# Mutations in a minibinder against an algal RRM protein

## The starting design

The target was an RRM domain-containing protein from the green algal class Trebouxiophyceae, possibly represented by a single domain. The binder was an 80-residue helical miniprotein. All structures and binding outcomes described here were predicted computationally rather than measured.

Target sequence: MARSRFVLHVENLSSVTRSSDVKREFEYAGPVYEVERDYKTRSALVEMRKAGDAEYAWKKMDGISVDGRKWKIDYATKDDFKFFGWKLPEEMYTPSPSRSRSPVRSTRSD

Starting binder sequence: PTPKERILSYMEAIIPMIGGENRAELEALYREYRAASPGEERGAQQKIKRFIRNYIYANKVSPELLGLMEQAREIITKLN

Folding the sequences together gives this model.
Amino acid sequence: MARSRFVLHVENLSSVTRSSDVKREFEYAGPVYEVERDYKTRSALVEMRKAGDAEYAWKKMDGISVDGRKWKIDYATKDDFKFFGWKLPEEMYTPSPSRSRSPVRSTRSD
Amino acid sequence: PTPKERILSYMEAIIPMIGGENRAELEALYREYRAASPGEERGAQQKIKRFIRNYIYANKVSPELLGLMEQAREIITKLN
């Protein structure tokens, strides 16, 4: 079963923010399965156990301030998965068949 | 036992339950972690977590194997 609609990318992490701190913040949205931090890019991947909780985080947690830094939260892209070395489900992003598995994230103004 | 010793023990149990290049990769991660100095341990642990996630995603995993993998992953998560 694909998990792409479960994974968020977080940017602008403080150098002092640990994976456990990221996990703790996302736990307010719901159970977290996995977090991986990349210190060089000041970013992380966060996999939620439930798709609805990932959607909550994407809609409601973007811009929270943690350790003096305002986080940018979006769904992880194909390039984010490649960068972190996380395996992509084969149908993570299928532009032709529109399904509710991957929310539209950047092209809508409303 | 220490968290490191516990994680290594779970890896020892997992390795014979998987095969092919996945087994070889986990064996290499085991040796890396076992040999890691304190300053190298966090990186080695992260590689193990990534391996576990990727394995579970790509393979059919028996309940027994899943339990062992999740135990190792949870210990690593608690350390970070």
């Amino acid at each position: 079963m694909a998990r792409s609609r479960f994974v968020l990318h977080v940017e602008n992490l403080s150098s002092v923010t640990r994976s456990s701190d990221v996990k703790r913040e996302f736990e307010y949205a719901g159970p977290v399965y996995e977090v991986e931090r990349d210190y060089k890019t000041r970013s992380a991947l966060v996999e939620m156990r439930k798709a609805g909780d990932a959607e909550y985080a994407w809609k409601k947690m973007d811009g929270i301030s943690v350790d003096g830094r305002k986080w940018k939260i979006d769904y992880a892209t194909k390039d984010d998965f490649k960068f972190f070395g996380w395996k992509l489900p084969e149908e993570m992003y299928t532009p032709s068949p529109s399904r509710s598995r991957s929310p539209v994230r950047s092209t809508r103004s409303d | 036992p220490t968290p490191k010793e516990r994680i290594l023990s779970y890896m020892e149990a997992i390795i014979p339950m998987i095969g092919g290049e996945n087994r070889a990769e986990l064996e290499a991660l085991y040796r890396e972690y076992r040999a890691a100095s304190p300053g190298e341990e966090r990186g080695a642990q992260q590689k193990i977590k990534r391996f576990i996630r990727n394995y579970i995603y790509a393979n059919k995993v028996s309940p027994e194997l899943l339990g062992l993998m999740e135990q190792a992953r949870e210990i690593i998560t608690k350390l970070n």

The binder engaged the target through helices 3 and 4. From helix 3, K49, R50 and R53 formed salt bridges with the target's strand glutamates E34, E36 and E47, respectively, while R50 and N54 hydrogen-bonded to the target backbone between F84 and K87. Helix 4 and the binder's tail lay against target Y33, S20 and K23. Each step mutated the incumbent, the best design up to that point, and was compared with it.

## Contacts with the target's strands

Step 1 combined Q46Y and N80W. Q46, in helix 3, had rested against target E36, and the terminal N80 had hydrogen-bonded through its backbone to target S20. The variant scored far below the incumbent and could not be placed reliably on the target. Large aromatic rings may have fitted these polar sites poorly, although either mutation could have been responsible.

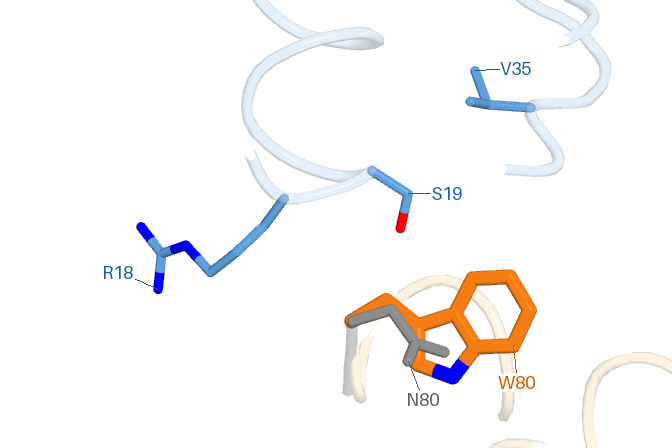
N80W near target R18, S19 and V35, with the old side chain in gray, the new one in orange and target residues in blue. Dashes in these pictures mark polar contacts in a single prediction; the text counts only contacts that most of the models share.

Step 2 tested R73I in helix 4. R73 had lain against target Y33, hydrogen-bonded to its backbone and formed a salt bridge with E34, though close to the like-charged target R49. The result was a large predicted loss, with no dependable binding mode. Isoleucine could supply neither polar interaction, which probably outweighed any relief from charge repulsion.

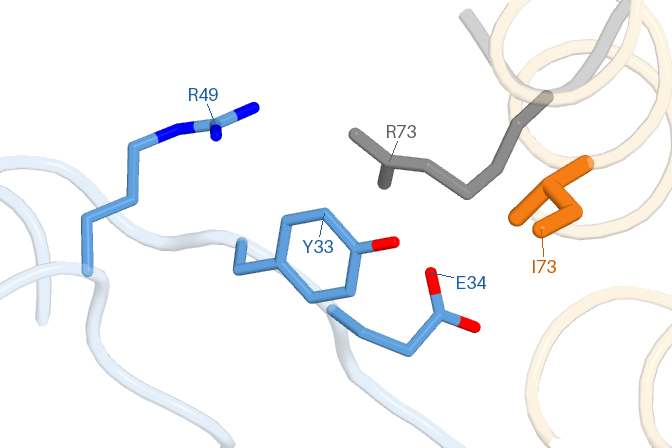
R73I beside target Y33, E34 and R49.

In step 3, Q46Y, at the contact with target E36, was paired with R53M. R53 had bridged to target E47 and leaned on W86. This pair was computed to be strongly unfavorable, and the complex was uncertain. Methionine offered no polar partner for E47, but the accompanying tyrosine prevented a clean attribution.

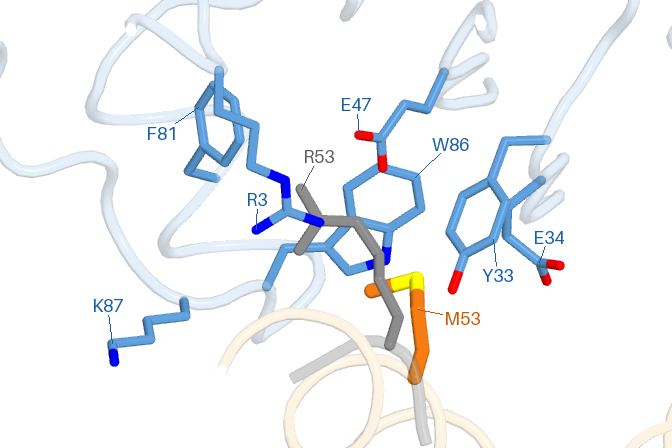
R53M among target residues including Y33, E34, E47 and W86.

Step 4 introduced R73L, again replacing the arginine that held target Y33 and E34. The variant was expected to be a much weaker binder, and its position was unresolved. The agreement between leucine and isoleucine suggested that the missing polar group mattered more than side-chain branching.

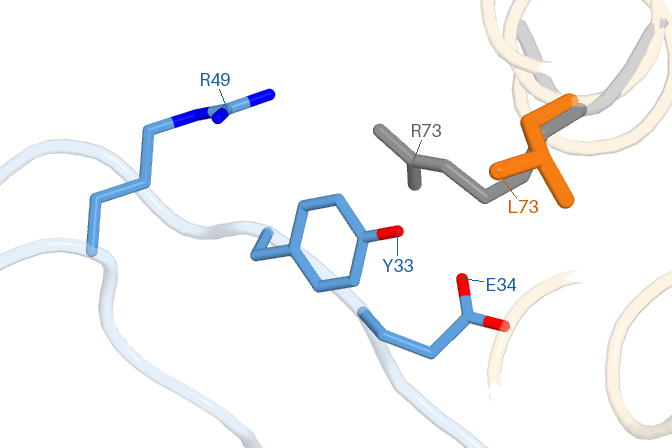
R73L, overlaid on the earlier design's pose, with target Y33, E34 and R49.

Step 5 made K49Y in helix 3, where lysine had formed a salt bridge with target E34. It was far inferior by the score and gave no reliable complex. As a lone mutation, it implicated position 49 directly, plausibly because a neutral ring could not replace a flexible cation beside the glutamate.

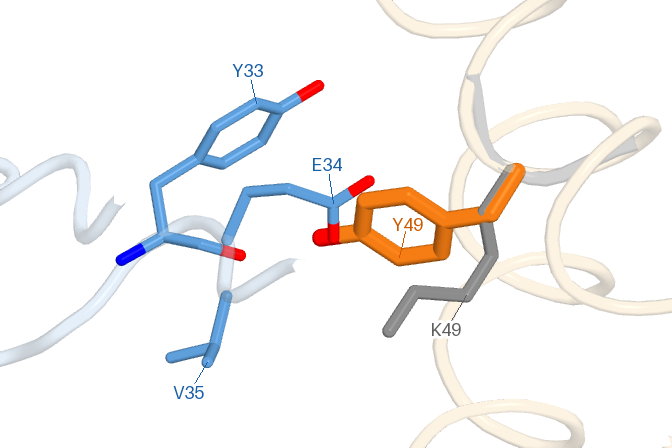
K49Y, overlaid on the earlier design's pose, with target Y33, E34 and V35.

## The target's loop and the margins of the site

Step 6 joined N54M with T77N. N54, in helix 3, had hydrogen-bonded to the backbone of target G85 and K87 and nestled against K87; T77, in helix 4, had touched target K23. A large predicted loss followed, and the binder's placement became doubtful. Methionine lacked the amide that held the loop, a plausible cause that was not separated from T77N.

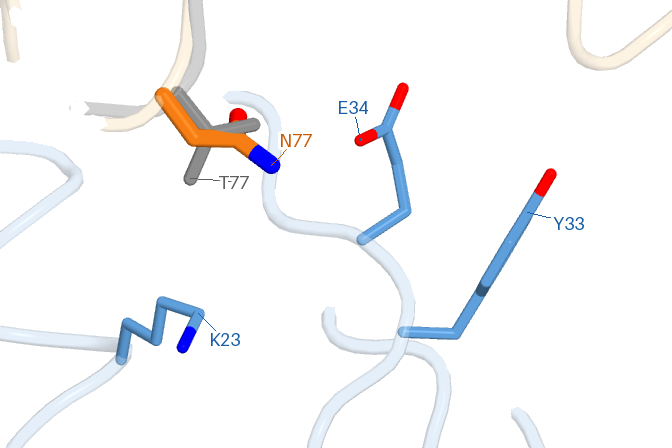
T77N, overlaid on the earlier design's pose, with target K23, Y33 and E34.

Step 7 comprised R42A in helix 3 and E70R in helix 4. R42 had no persistent target contact, whereas E70 had hydrogen-bonded to target Y33. The variant scored below the incumbent. Neither new residue engaged the target consistently, and the binder shifted, bringing its Y57 into a hydrogen bond and close contact with target R108. The lost bond to Y33 may have contributed, but the contacts did not establish why the binder moved.

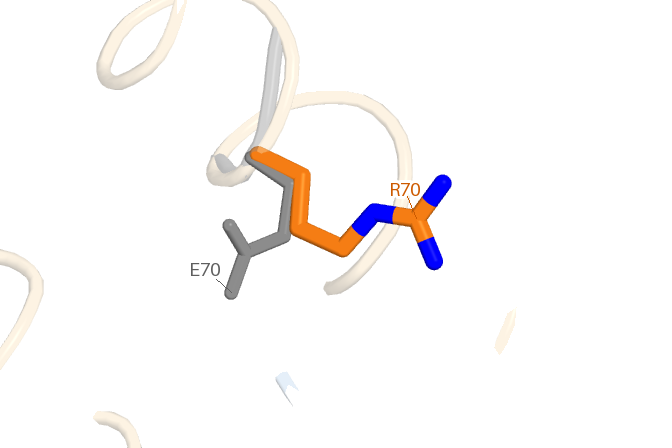
E70R, with the old binder overlaid on the new pose and no target residue close enough to be drawn.

Step 8 paired N54Q, at the residue bonded to target G85 and K87, with L79Y, at a helix 4 position without a lasting contact. The combination was computed to be highly unfavorable, leaving no well-defined binding mode. Glutamine retained the amide, but its extra methylene may have put that group out of register with the loop backbone.

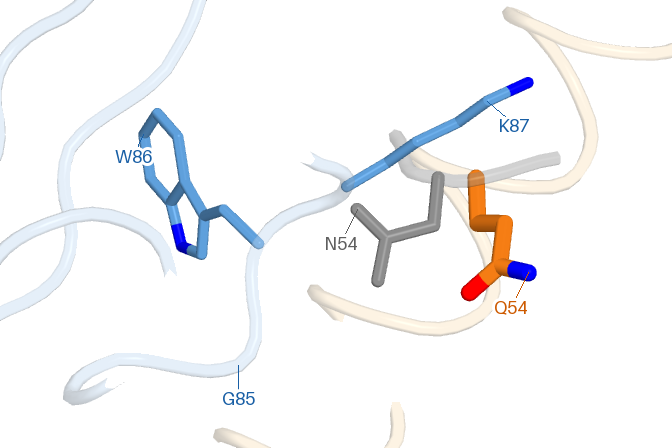
N54Q beside target G85, W86 and K87.

Step 9 tried N54W with L79Y, replacing the same loop-bound asparagine and noncontacting leucine. This design was expected to be a far weaker binder and could not be positioned with confidence. Methionine, glutamine and tryptophan were all larger than asparagine, consistent with a need for a short polar group at 54. None was tested alone, however, and L79Y could have accounted for both this result and the preceding one.

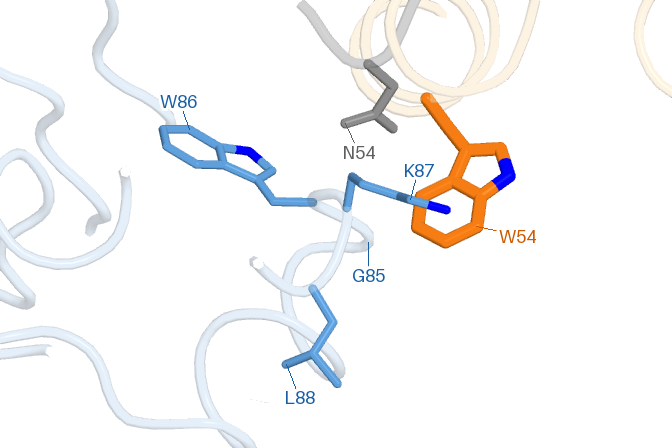
N54W beside target G85, W86, K87 and L88.

## Helix 3 and its neighbors around E34 and E47

Step 10 made Y57H in helix 3. The tyrosine had hydrogen-bonded to target E47 and rested against E47 and P89. The mutation gave a predicted gain and was carried forward in the new incumbent. H57 kept the hydrogen bond to E47 and now lay against target R3. Its smaller polar ring may have fitted better between these oppositely charged residues.

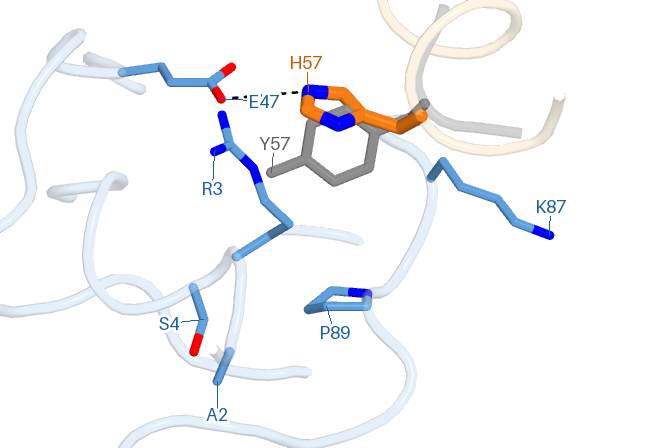
Y57H among target residues including R3, E47, K87 and P89.

Step 11 combined R53K and R73F. R53 had contacted target E47 and W86, while R73 had hydrogen-bonded to Y33 and bridged to E34. The variant was greatly inferior by the score, with no trustworthy complex. Phenylalanine, like the earlier hydrophobic replacements at 73, lacked arginine's charge and hydrogen-bond donors. That deficit might have sufficed, so little could be inferred about lysine at 53.

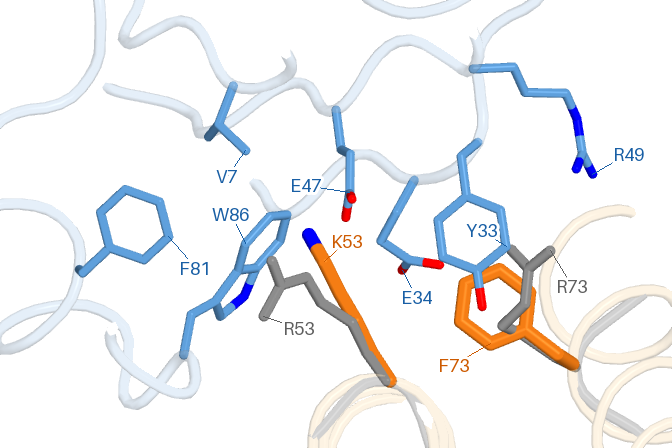
R53K and R73F, overlaid on the earlier design's pose, near target Y33, E34, E47, R49 and W86.

Step 12 introduced K49V and E70K. K49 had paired with target E34, and E70 had both touched and hydrogen-bonded to target Y33. The design scored far below the incumbent, and its docking was uncertain. Valine could not form the salt bridge and is generally poorly suited to helices, although the charge reversal at 70 may also have mattered.

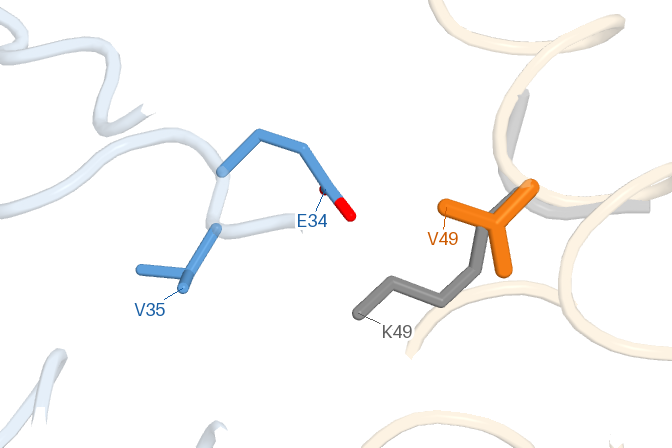
K49V beside target E34 and V35.

In step 13, R42Y accompanied R53K. R42 had by then been lying near the like-charged target R18, and R53 had still engaged E47 and W86. The outcome was a large predicted loss, without a credible binding mode. Lysine preserved the charge at 53 but lacked arginine's flat guanidinium group, which may have helped against W86. The part played by R42Y remained unknown.

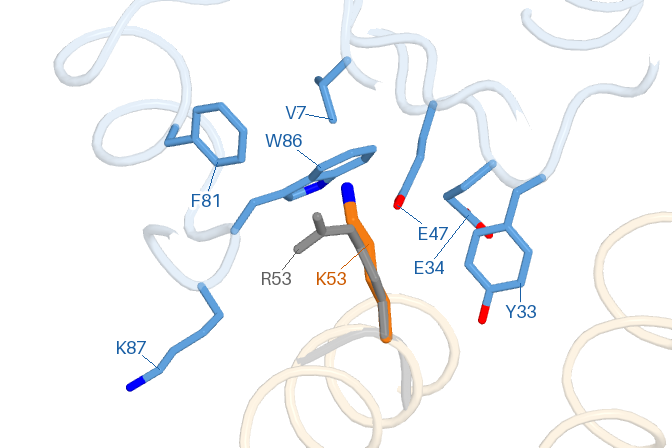
R53K, overlaid on the earlier design's pose, near target Y33, E34, E47 and W86.

Step 14 shortened two helix 3 side chains through K49A and I56V. K49 had bridged to target E34, whereas I56 had only grazed target Y33. The variant was expected to be a much weaker binder. A49 made only marginal contact with E34, and V56 remained peripheral to Y33. Binder R42, R50 and R53 gained contacts with target Y39, W86 and Y33, respectively, and R42 left R18, but binder E70 lost its hold on Y33. Given the other results at 49, the missing salt bridge was the likeliest cause.

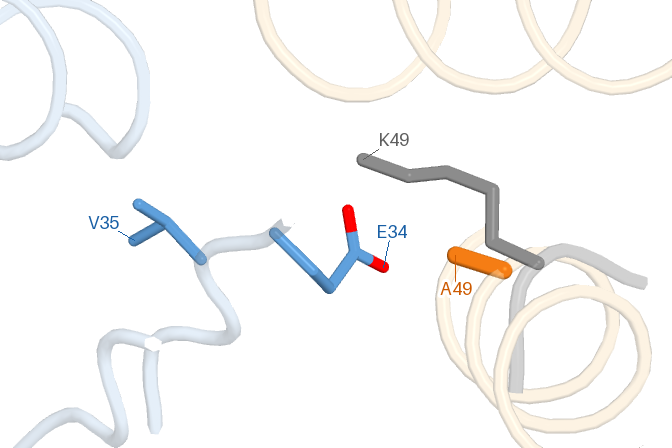
K49A beside target E34 and V35.

## The binder's tail and the target's S19–K23 helix

Step 15 combined T77Q and N80Q. In the incumbent, T77 had only brushed target K23, and N80 had hydrogen-bonded through its backbone to target S20. The variant was superior by the score, and both mutations were retained. Q77 hydrogen-bonded to target S19 and lay against K23, while Q80 only skimmed R18, S19 and S20.

Elsewhere, binder R42 hydrogen-bonded to target Y39, and K49 settled against E34 and bonded to the V35 backbone. Binder E70 lost its contacts with Y33, and R73 lost its hydrogen bond to that residue's side chain. Glutamine's reach at 77, greater than that of threonine or asparagine, was a plausible benefit, although it was not isolated from N80Q.

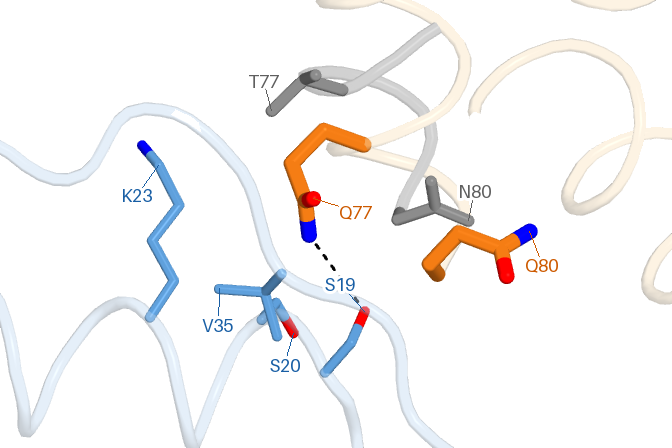
T77Q and N80Q near target S19, S20, K23 and V35.

## The surface around Y33, E47 and W86

Step 16 paired R53Y with K78V. R53 had bridged to target E47, touched E34 and W86, and hydrogen-bonded to the K87 backbone; K78, in helix 4, had no regular target contact. The pair was computed to be favorable, and this design became the incumbent.

Y53 hydrogen-bonded to target R3 and E47 and fitted against Y33, E34, E47 and W86, while V78 stayed out of the interface. Binder H57 regained contact with R3, and R50 lost contact with W86. A broad ring tipped with a hydroxyl probably suited this mixed aromatic and charged surface, even without a salt bridge. An indirect contribution from K78V could not be excluded.

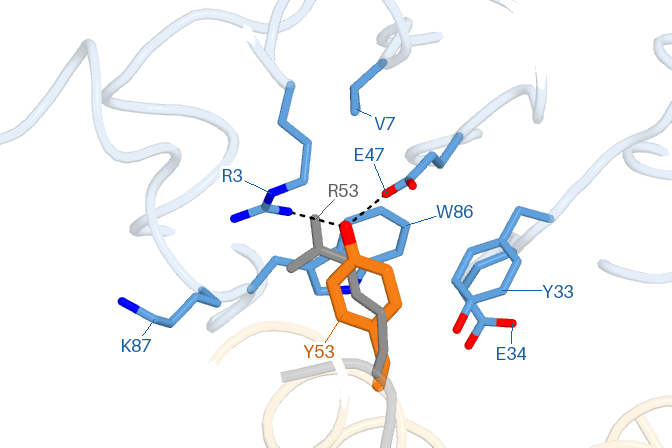
R53Y among target residues including R3, Y33, E34, E47 and W86.

Step 17 tested Y53H with K60E. Y53 had linked target R3 and E47 while contacting Y33, E34 and W86; K60, in a binder loop, had no sustained contact. The variant scored far below the incumbent. H53 hydrogen-bonded to R3 and E34 and still touched E34 and W86, but no longer engaged E47 or Y33. E60 remained unengaged, and binder Q77 lost its contacts with target S19 and K23. Histidine was probably too short to span the site, although the charge reversal at 60 may have added to the loss.

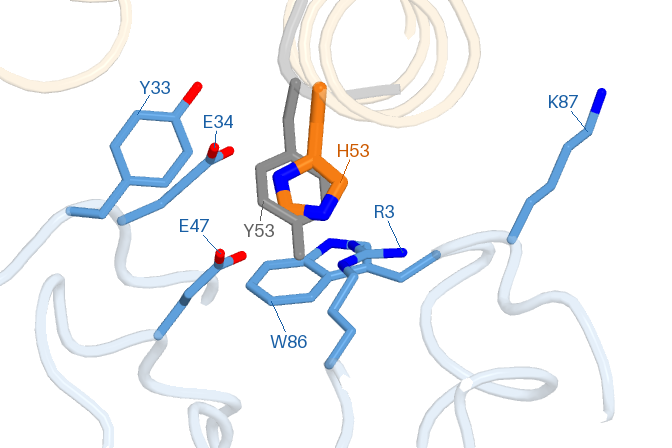
Y53H among target residues including R3, Y33, E34, E47 and W86.

## The complete interface

The best design overall came from step 16 and carried R53Y, Y57H, T77Q, K78V and N80Q. It was expected to be a much stronger binder than the starting design, and its interface was modelled with confidence.

Final binder sequence: PTPKERILSYMEAIIPMIGGENRAELEALYREYRAASPGEERGAQQKIKRFIYNYIHANKVSPELLGLMEQAREIIQVLQ

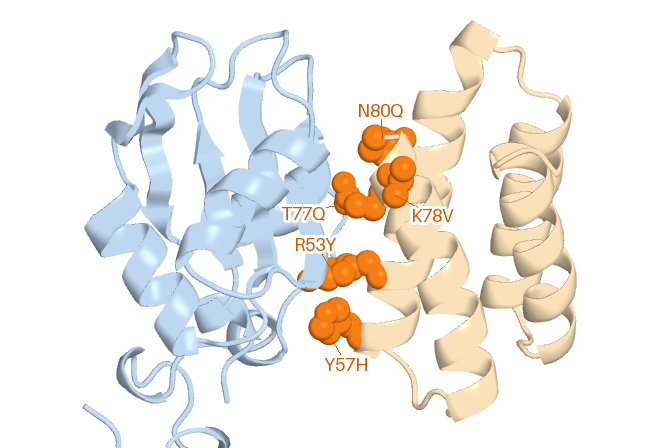
The final complex, with the target in pale blue, the binder in pale orange and side chains that differ from the start as orange spheres.

The predictions favored long, positively charged side chains facing the target's acidic strand, with binder K49 and R73 both paired to target E34. Binder R50 joined target E36 to the F84 backbone, though it was never varied. Near target R3 and E47, rings capable of hydrogen bonding were preferred: tyrosine at 53, which also reached Y33 and W86, and the smaller histidine at 57. Amides supplied the other main polar contacts, with binder N54 on the backbone of target G85 and K87, Q46 on E36, and Q77 on S19 and against K23.

The clearest changes to avoid were hydrophobic replacement of R73 and tyrosine in place of K49, each unfavorable in the predictions as a lone mutation. Paired mutations also argued, less conclusively, against small nonpolar residues at 49, tyrosine at 46, larger residues at 54, and methionine, lysine or histidine at 53. Overall, the predictions favored polar groups with the right reach for their target partners, and aromatic bulk where it also provided hydrogen bonds.